A Study Guide to Binder Design Against the Sulfur Carrier Protein ThiS

The target is the sulfur carrier protein ThiS from Pseudomonadota.

Target sequence: MHIQLNGQPRQVEDAITIAQLLDHCGYAQRKVAVEVNQAIVPRSAHASHALAEGDTVEVVTAFGGG
Starting binder sequence: SEQERRREALRYLREVARIFADLAEQAGGDREAAKALARDYFRRNRPYGVDVMEYVFGSQDPDEEDEIIDILFQLAELLRRRQ

Co-folded model of the target and the binder:
Amino acid sequence: MHIQLNGQPRQVEDAITIAQLLDHCGYAQRKVAVEVNQAIVPRSAHASHALAEGDTVEVVTAFGGG
Amino acid sequence: SEQERRREALRYLREVARIFADLAEQAGGDREAAKALARDYFRRNRPYGVDVMEYVFGSQDPDEEDEIIDILFQLAELLRRRQ
């Protein structure tokens, strides 16, 4: 399925969770804020929140090169 | 009450974005001064027991506060662009 990740289209496996997406992107051990469709998803829900086709995901980290 | 906690956390994050923009202007581009003001704001503004560090980031470690504040500045920039 396709999602938008930080404004870029990305193909991911169906029903991928936020936690799995973060792991694929190399964020698994980093502090991040995650929004799906402009709604904050709390850290405790990352492992259970399954993404859907066309979801808009924003991942915000401190890694932004300032 | 989970919905209440989520609603309060979102209200805090929107307020933080506005306040961070104001603090950055007050500090004249001095990021460390803006961060110090932001830390003071967070210590005073935890109504209804919502802890943004724990709720959004799963962190209770005060040594992570500086990194989390940097992330909140980035989030504030993202929210500002949506207006």

Every structure and every outcome described here is computed by a model; none has been measured in an experiment.

The first design starts from the sequence above and carries V52I/Q74N. Val52, on the binder's helix 3, has no lasting contact with the target, while Gln74, on helix 4, only grazes the target's Val60 and Thr61. Tell me what V52I/Q74N does to predicted affinity for the target. Raises it, plainly. Ile52 still touches nothing on the target, but Asn74 now hydrogen-bonds to the backbone of the target's Thr61 and rests against Phe63. The shorter amide probably suits this exposed strand end better, though the pair was not separated. Both mutations join the current lead.

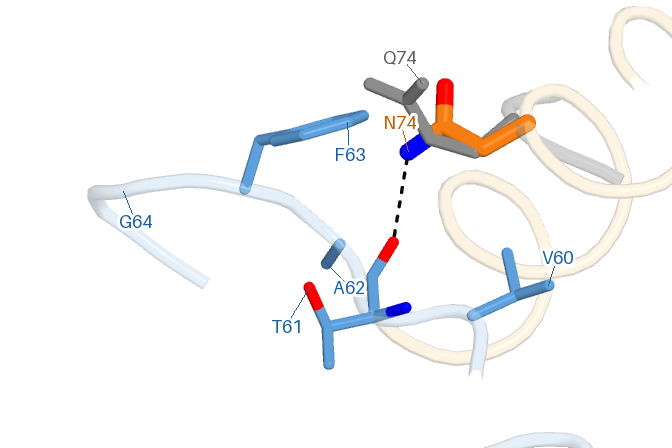
Close-up of Q74N, with the target's Val60, Thr61, Ala62, Phe63 and Gly64 drawn; the old side chain is gray, the new one orange and the target's residues blue. The close-ups each come from a single predicted structure, whose polar contacts are dashed; some don't hold up in repeat predictions, and the text doesn't count them.

The next design brings in V56E/F57Y, two neighbors on helix 3. In the current lead, Val56 lies against the target's Ile40 and shares a backbone-to-backbone hydrogen bond with Arg43, and Phe57 covers the target's Val32 and Ala33. Would you please tell me where the V56E/F57Y variant is predicted to stand relative to the current lead in binding the target? Behind it. Neither new residue keeps a lasting contact, and the binder's Tyr55 and Ile71 lose contacts too. A likely reason is that the pair adds a charge and a hydroxyl to a greasy patch; which one matters more can't be told. The lead stays as it was.

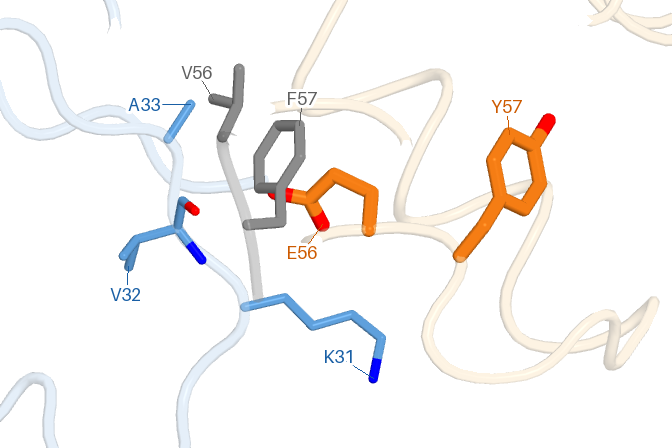
Close-up of F57Y and V56E, with the target's Lys31, Val32 and Ala33 drawn.

Now take R6M/F57K/L75R. On helix 1, the binder's Arg6 just brushes the target's Ile40 and Pro42. Phe57 covers Val32 and Ala33, and Leu75, on helix 4, sits on Val60. I'm planning to introduce R6M/F57K/L75R. What is expected to happen to binding? Binding decreases, by a large margin in the prediction. The model gives no trustworthy placement for this variant, so there are no new contacts to read. Putting positive charges at two positions that had met hydrophobic target residues is a plausible cause, but the three mutations can't be told apart. None is kept.

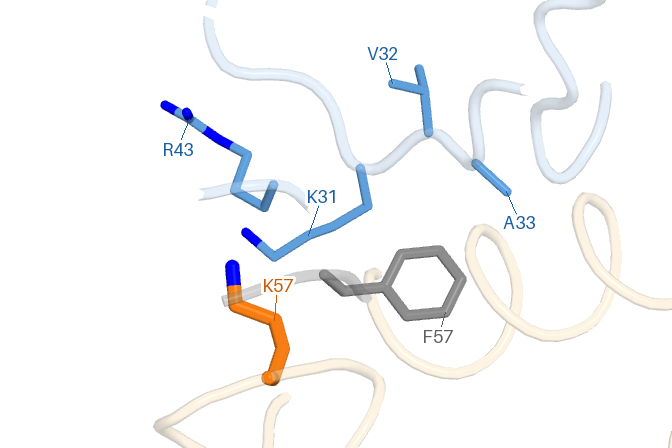
Close-up of F57K, with the target's Lys31, Val32, Ala33 and Arg43 drawn.

The next design has one mutation, Y55F. Tyr55, on helix 3, leans on the target's Pro42 and forms a backbone-to-backbone hydrogen bond with Arg43. Is predicted binding gained or reduced with Y55F? Gained, plainly. Phe55 keeps both contacts, so the contact list doesn't explain the gain. One possibility is that the tyrosine's hydroxyl had no partner on the target, and that a plain aromatic ring is more at ease beside proline. Phe55 joins the current lead.

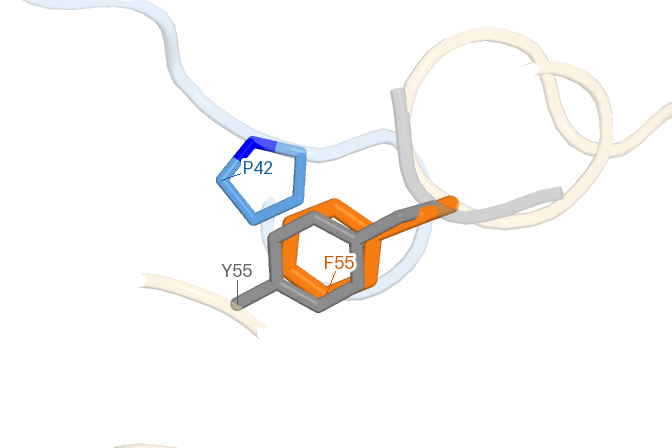
Close-up of Y55F, with the target's Pro42 drawn.

E2R/R6E changes two residues on helix 1, one from acid to base and the other from base to acid. The binder's Glu2 only skims the target's Ser44, while Arg6 lies along Pro42. How is predicted binding affected by E2R/R6E? Positively, and plainly so. Arg2 has no lasting contact, but Glu6 stays on Pro42 and adds a hydrogen bond to Ser44. Elsewhere, Leu10 now reaches Pro42 and Phe57 reaches Lys31, while Phe55 gives up its contact with Pro42. The new hydrogen bond is a reasonable explanation, though the two mutations came together. Both are carried forward.

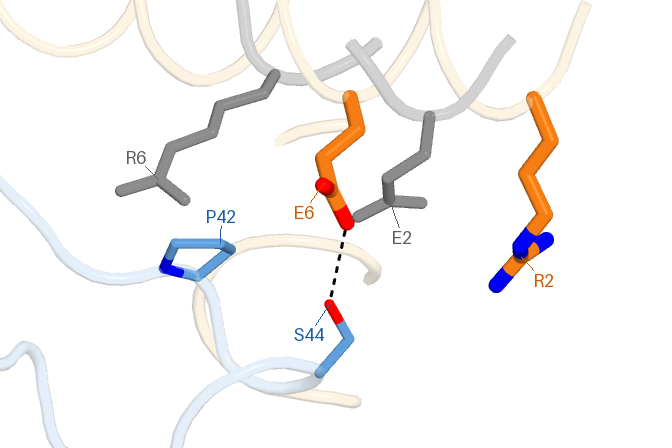
Close-up of R6E and E2R, with the target's Pro42 and Ser44 drawn.

Consider V56Q/I71S/L78H. Val56 lightly touches the target's Val32, Ala33, Ile40 and Arg43. On helix 4, Ile71 spreads over Lys31, Val60, Thr61 and Ala62, and Leu78 sits against Glu58. Does V56Q/I71S/L78H leave predicted binding unchanged? No, binding goes down, and by a lot. Gln56 still makes only light contacts. Ser71 hydrogen-bonds to the backbone of Lys31 and Ala62, and His78 hydrogen-bonds to Glu35 while touching Glu58 and Val60. So new hydrogen bonds don't guarantee a better prediction: the small, polar serine probably can't replace the greasy cover that isoleucine gave. The share of each mutation is unknown, and the lead is unchanged.

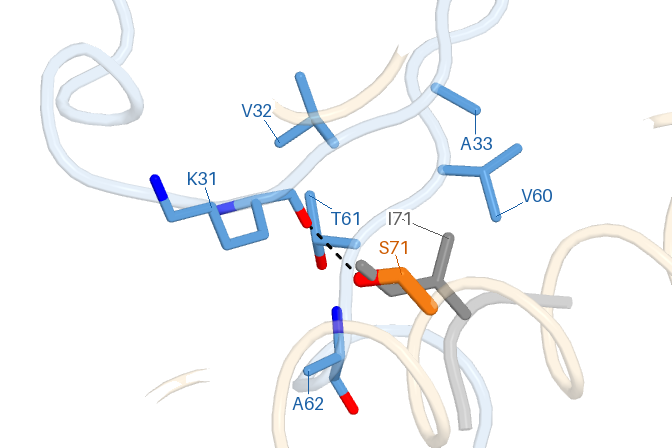
Close-up of I71S, with the target's Lys31, Val32, Ala33, Val60, Thr61 and Ala62 drawn.

F57Y/E67L/L79I returns to position 57 and adds two changes on helix 4. Phe57 covers the target's Lys31, Val32 and Ala33, Glu67 lies against Lys31, and Leu79 grazes Glu35. Tell me what F57Y/E67L/L79I does to predicted affinity for the target. Lowers it, by a large margin. Tyr57 keeps Val32 and Ala33 but not Lys31; Leu67 touches Lys31 and Ala62; Ile79 has no lasting contact. One likely cost is that leucine, unlike glutamate, has no negative charge to offer Lys31. The trio can't be untangled, and none of it is kept.

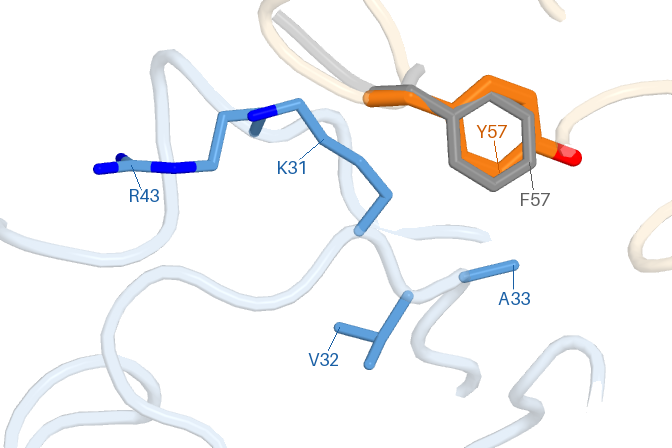
Close-up of F57Y, with the target's Lys31, Val32, Ala33 and Arg43 drawn.

N74R/L78R puts two arginines on helix 4. Asn74 hydrogen-bonds to the backbone of the target's Thr61, and Leu78 rests on Glu58. Would you please tell me where the N74R/L78R variant is predicted to stand relative to the current lead in binding the target? Far behind it. Yet the new contacts look rich: Arg74 lies on Val60 and Ala62 and hydrogen-bonds to the backbone of Thr61 and Ala62, while Arg78 touches Val60 and forms a salt bridge with Glu58. The binder's Leu75 does lose Val60, but the contacts don't really explain so large a drop. Both mutations are dropped.

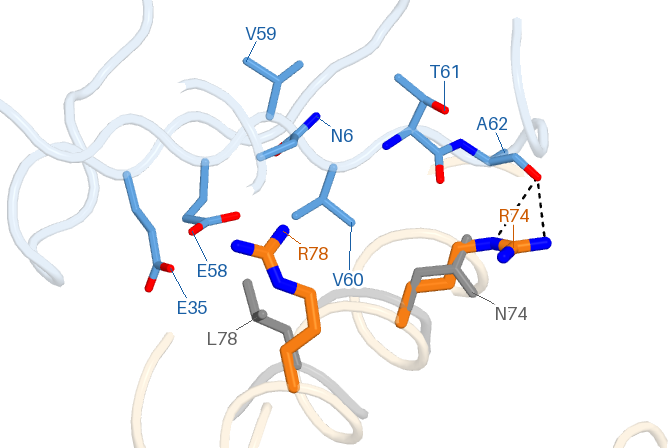
Close-up of N74R and L78R, with the target's Asn6, Glu35, Glu58, Val59, Val60, Thr61 and Ala62 drawn.

E64D is a single, conservative change on helix 4. Glu64 forms a salt bridge with the target's Lys31. I'm planning to introduce E64D. What is expected to happen to binding? Binding stays about where it was. Asp64 keeps the salt bridge and also rests against Lys31. Both side chains carry the same negative charge, which probably matters more here than the small difference in length. The mutation is not adopted at this point, so the lead keeps Glu64.

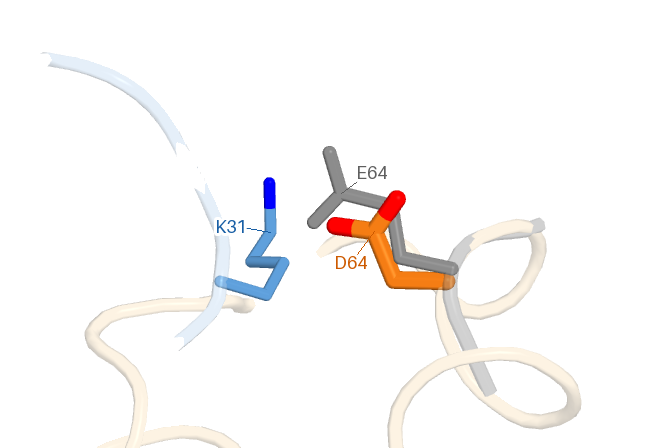
Close-up of E64D, with the target's Lys31 drawn.

Q3R/A17L changes two positions on helix 1, and neither Gln3 nor Ala17 has a lasting contact with the target. Is predicted binding gained or reduced with Q3R/A17L? Reduced, plainly. Arg3 and Leu17 don't touch the target either. Elsewhere, the binder's Asp70 lets go of Ala62, and Arg82 leaves Gln38 but gains a salt bridge with Glu58. These scattered shifts don't settle the cause; a larger side chain at position 17 may disturb the binder itself. The lead stands.

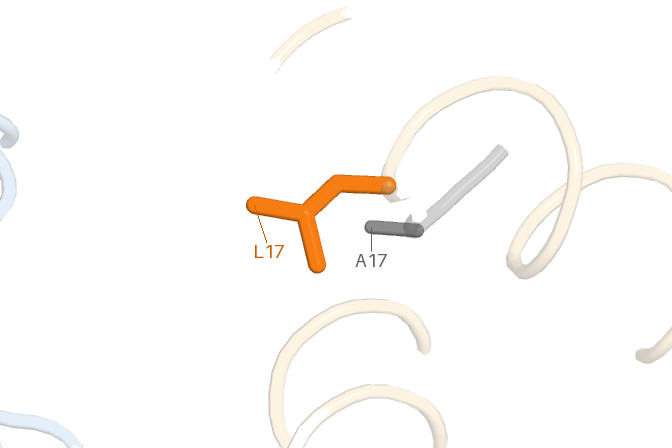
Close-up of A17L, with no target residue close enough to be drawn.

E6R/F55Y/E67R alters three positions that face the target. Glu6 rests on the target's Pro42 and hydrogen-bonds to Ser44, Phe55 has its backbone hydrogen bond with Arg43, and Glu67 lies against Lys31. How is predicted binding affected by E6R/F55Y/E67R? Negatively, and strongly. The model offers no placement reliable enough to show new contacts. Still, an arginine at position 67 would bring positive charge toward the positive Lys31, and like charges repel. That is only one candidate among three mutations, and none is carried forward.

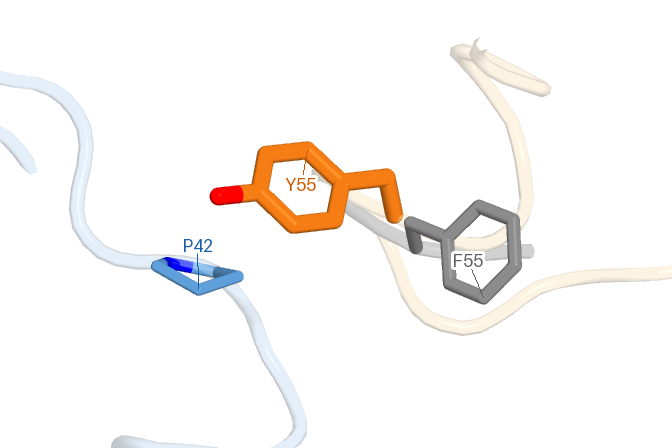
Close-up of F55Y, with the target's Pro42 drawn.

In G58N/E67S/L75E, the binder's Gly58, in a loop, grazes the target's Arg43. Glu67 lies against Lys31, and Leu75 sits on Val60. Does G58N/E67S/L75E leave predicted binding unchanged? No, binding goes down, and steeply. Again the model can't place the variant with any assurance, so its contacts remain unknown. A reasonable suspicion is that Glu75 sets a charge against hydrophobic Val60, but the other two mutations may contribute. The lead keeps all three original residues.

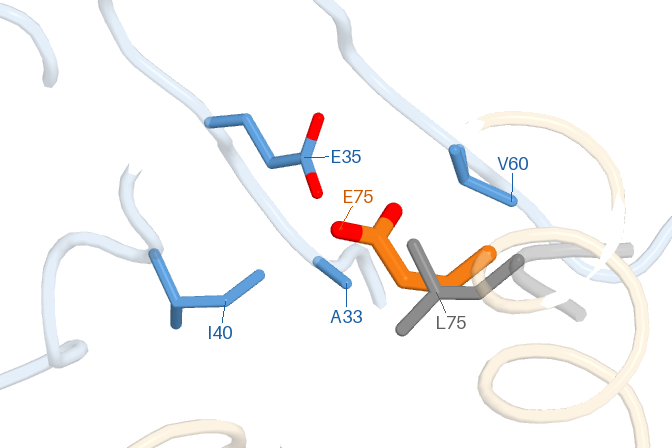
Close-up of L75E, with the target's Ala33, Glu35, Ile40 and Val60 drawn.

L13K/F55H/E67Q makes one change on each of the helices that meet the target. Leu13, on helix 1, presses on the target's Ile40; Phe55 has its backbone hydrogen bond with Arg43; Glu67 lies against Lys31. Tell me what L13K/F55H/E67Q does to predicted affinity for the target. Lowers it, by a large margin. Lys13 hydrogen-bonds to the backbone of Gln38 but leaves Ile40. His55 touches Pro42 and keeps the bond with Arg43, and Gln67 stays on Lys31. The binder's Glu6 loses both its contacts, and Leu10 also leaves Ile40. Swapping greasy leucine for charged lysine probably weakens the cover over Ile40, though the other changes may share the blame. The lead is unchanged.

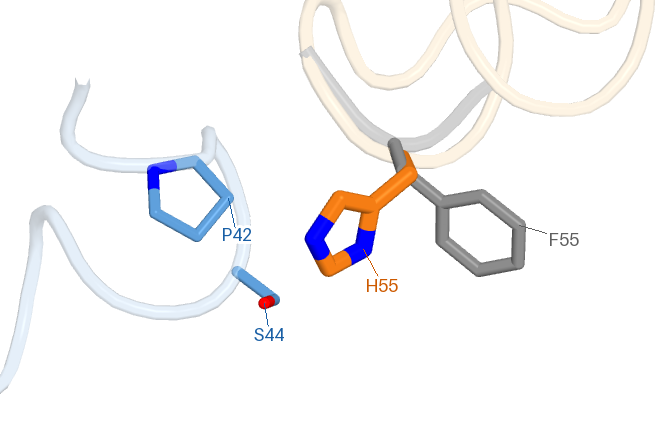
Close-up of F55H, with the target's Pro42 and Ser44 drawn.

E6I/L10I/D70Y works on helices 1 and 4. Glu6 rests on the target's Pro42 and hydrogen-bonds to Ser44, Leu10 covers Ile40 and Pro42, and Asp70 touches Ala62. Would you please tell me where the E6I/L10I/D70Y variant is predicted to stand relative to the current lead in binding the target? Behind it, plainly. Ile6 stays on Pro42, Ile10 keeps both its contacts, and Tyr70 stays on Ala62. What disappears is the hydrogen bond to Ser44, which isoleucine's side chain can't make. That may explain the drop, but the mutations were not tested apart. None is kept.

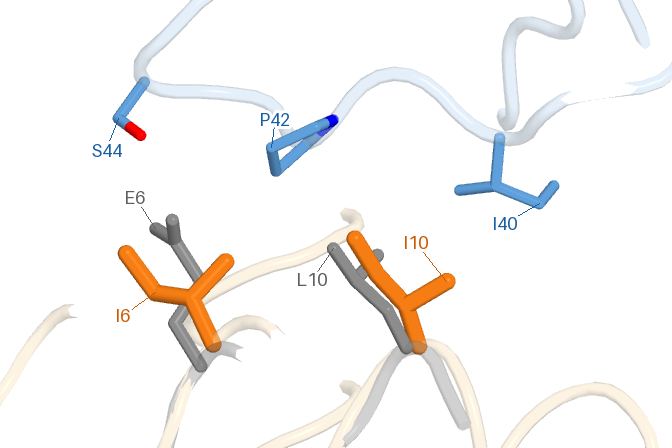
Close-up of L10I and E6I, with the target's Ile40, Pro42 and Ser44 drawn.

E64D/I71V/F73L gathers three changes on helix 4. Glu64 has its salt bridge with the target's Lys31, Ile71 spreads over Lys31, Val60, Thr61 and Ala62, and Phe73 has no lasting contact. I'm planning to introduce E64D/I71V/F73L. What is expected to happen to binding? Binding increases, by a large margin. Asp64 keeps the salt bridge, Val71 holds Val60, Thr61 and Ala62, and Leu73 still touches nothing on the target. The binder's Glu67 now hydrogen-bonds to the backbone of Lys31, and Ile68 rests on that lysine. E64D alone made little difference earlier, so the gain probably needs I71V, F73L or the combination. All three join the current lead.

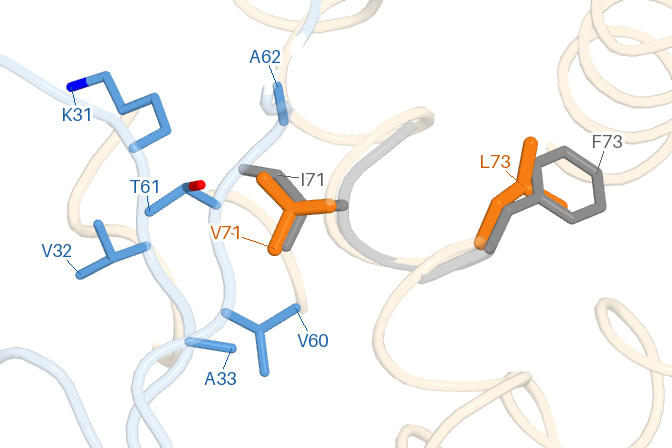
Close-up of I71V and F73L, with the target's Lys31, Val32, Ala33, Val60, Thr61 and Ala62 drawn.

L23Y/V50D changes Leu23 on helix 1 and Val50 on helix 3, neither of which has a lasting contact with the target. Is predicted binding gained or reduced with L23Y/V50D? Neither; it is about the same. Tyr23 and Asp50 don't touch the target either, which fits the flat result. The lead goes on without them.

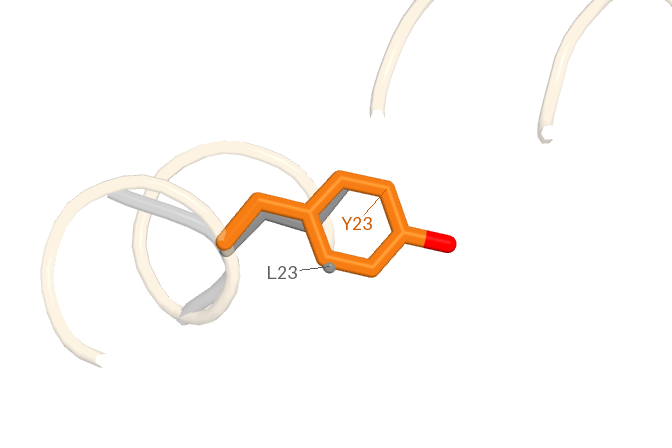
Close-up of L23Y, with no target residue close enough to be drawn.

V56E/L78Y revisits two positions at the interface. Val56 lightly touches the target's Val32, Ala33, Ile40 and Arg43, and Leu78 rests on Glu58. How is predicted binding affected by V56E/L78Y? Negatively, and strongly. Glu56 hydrogen-bonds to the backbone of Arg43, while Tyr78 hydrogen-bonds to Glu35 and touches Glu35 and Glu58. On helix 1, though, Glu6 loses Pro42 and Ser44, and Leu10 loses Pro42. The new polar contacts probably don't make up for that lost anchoring. Neither mutation can be singled out, and neither is adopted.

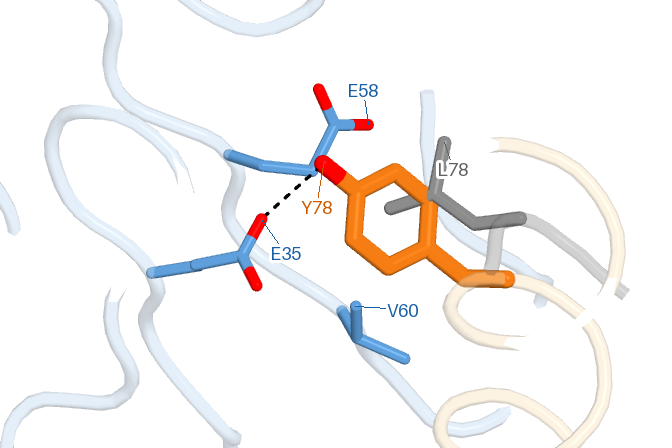
Close-up of L78Y, with the target's Glu35, Glu58 and Val60 drawn.

In A17L/I68H, the binder's Ala17 has no lasting contact, while Ile68, on helix 4, rests on the target's Lys31. Does A17L/I68H leave predicted binding unchanged? No, binding goes down, and by a lot. Leu17 stays clear of the target and His68 stays on Lys31. Phe55, Val56 and Val71 each pick up a contact, but Glu6 again loses Pro42 and Ser44, and Leu10 loses Pro42. The loosened helix 1 is a likely part of the story, though the contacts don't show which mutation causes it. The lead is unchanged.

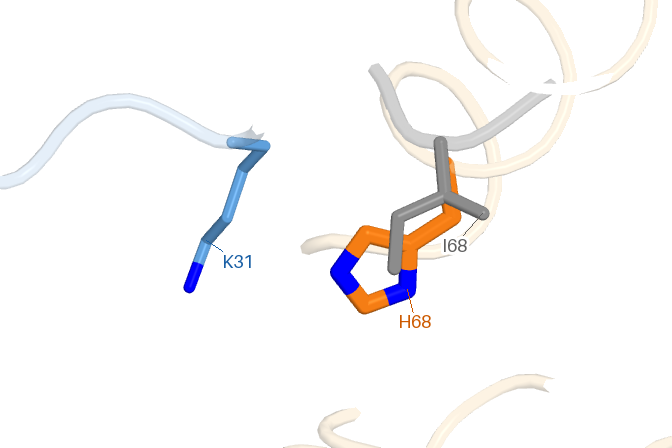
Close-up of I68H, with the target's Lys31 drawn.

The last design has one mutation, R82H, near the end of helix 4. Arg82 forms a salt bridge with the target's Glu35 and lies against Gln38. Tell me what R82H does to predicted affinity for the target. Lowers it, plainly. His82 only grazes Glu35 and Glu58. Histidine is shorter than arginine and usually carries little positive charge, so it probably can't replace the salt bridge. Arg82 stays.

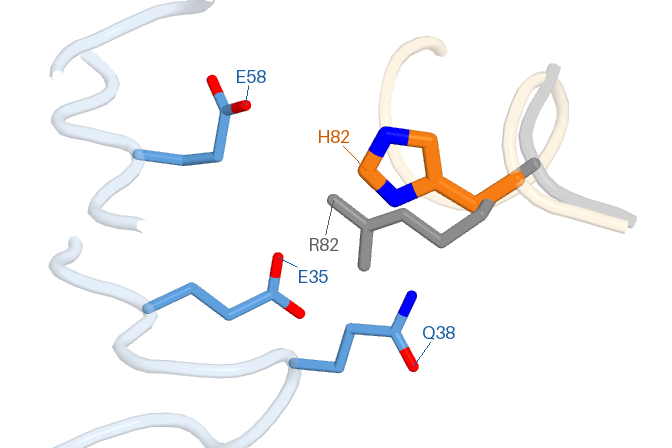
Close-up of R82H, with the target's Glu35, Gln38 and Glu58 drawn.

The best design overall is therefore the one that took in E64D/I71V/F73L on top of V52I/Q74N, Y55F and E2R/R6E. It is predicted to bind far better than the starting design.

Final binder sequence: SRQEREREALRYLREVARIFADLAEQAGGDREAAKALARDYFRRNRPYGVDIMEFVFGSQDPDDEDEIIDVLLNLAELLRRRQ

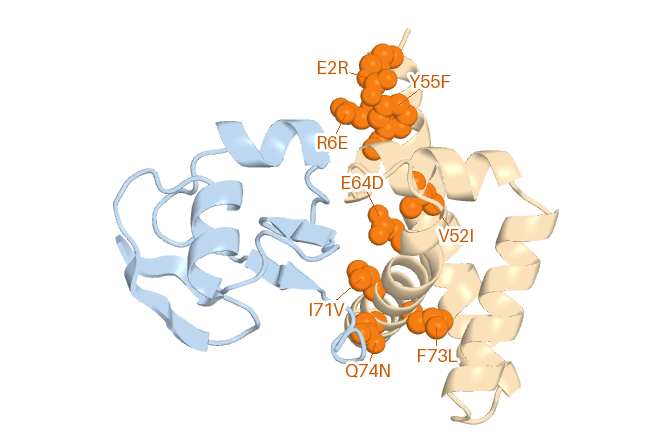
The whole final complex, with the target in pale blue, the binder in pale orange and the side chains that differ from the start as orange spheres.

What does this target want from a binder? The predictions favor greasy side chains over its hydrophobic patches: Leu10 and Leu13 on the target's Ile40, Phe57 on Val32 and Ala33, and Val71 and Leu75 on Val60. Every polar or charged replacement tried at 13, 57, 71 or 75 sat in a losing design, always with other mutations. Phe55 is the firmer lesson, since Y55F was tested alone.

Around the target's Lys31, the predictions favor acids at 64 and 67. Aspartate and glutamate serve about equally at 64, and every design that replaced Glu67 fell far behind, though never on that change alone. At the edges, they favor Glu6 beside Pro42 and Ser44, Asn74 at the backbone of Thr61, and Arg82 facing Glu35; only the arginine was tested by itself.

What to avoid, then, is charge set against the hydrophobic patches, positive charge near Lys31, and any change that loosens helix 1. Nor should a new hydrogen bond or salt bridge be taken as a gain in itself: several designs here won such contacts and were still predicted to bind worse.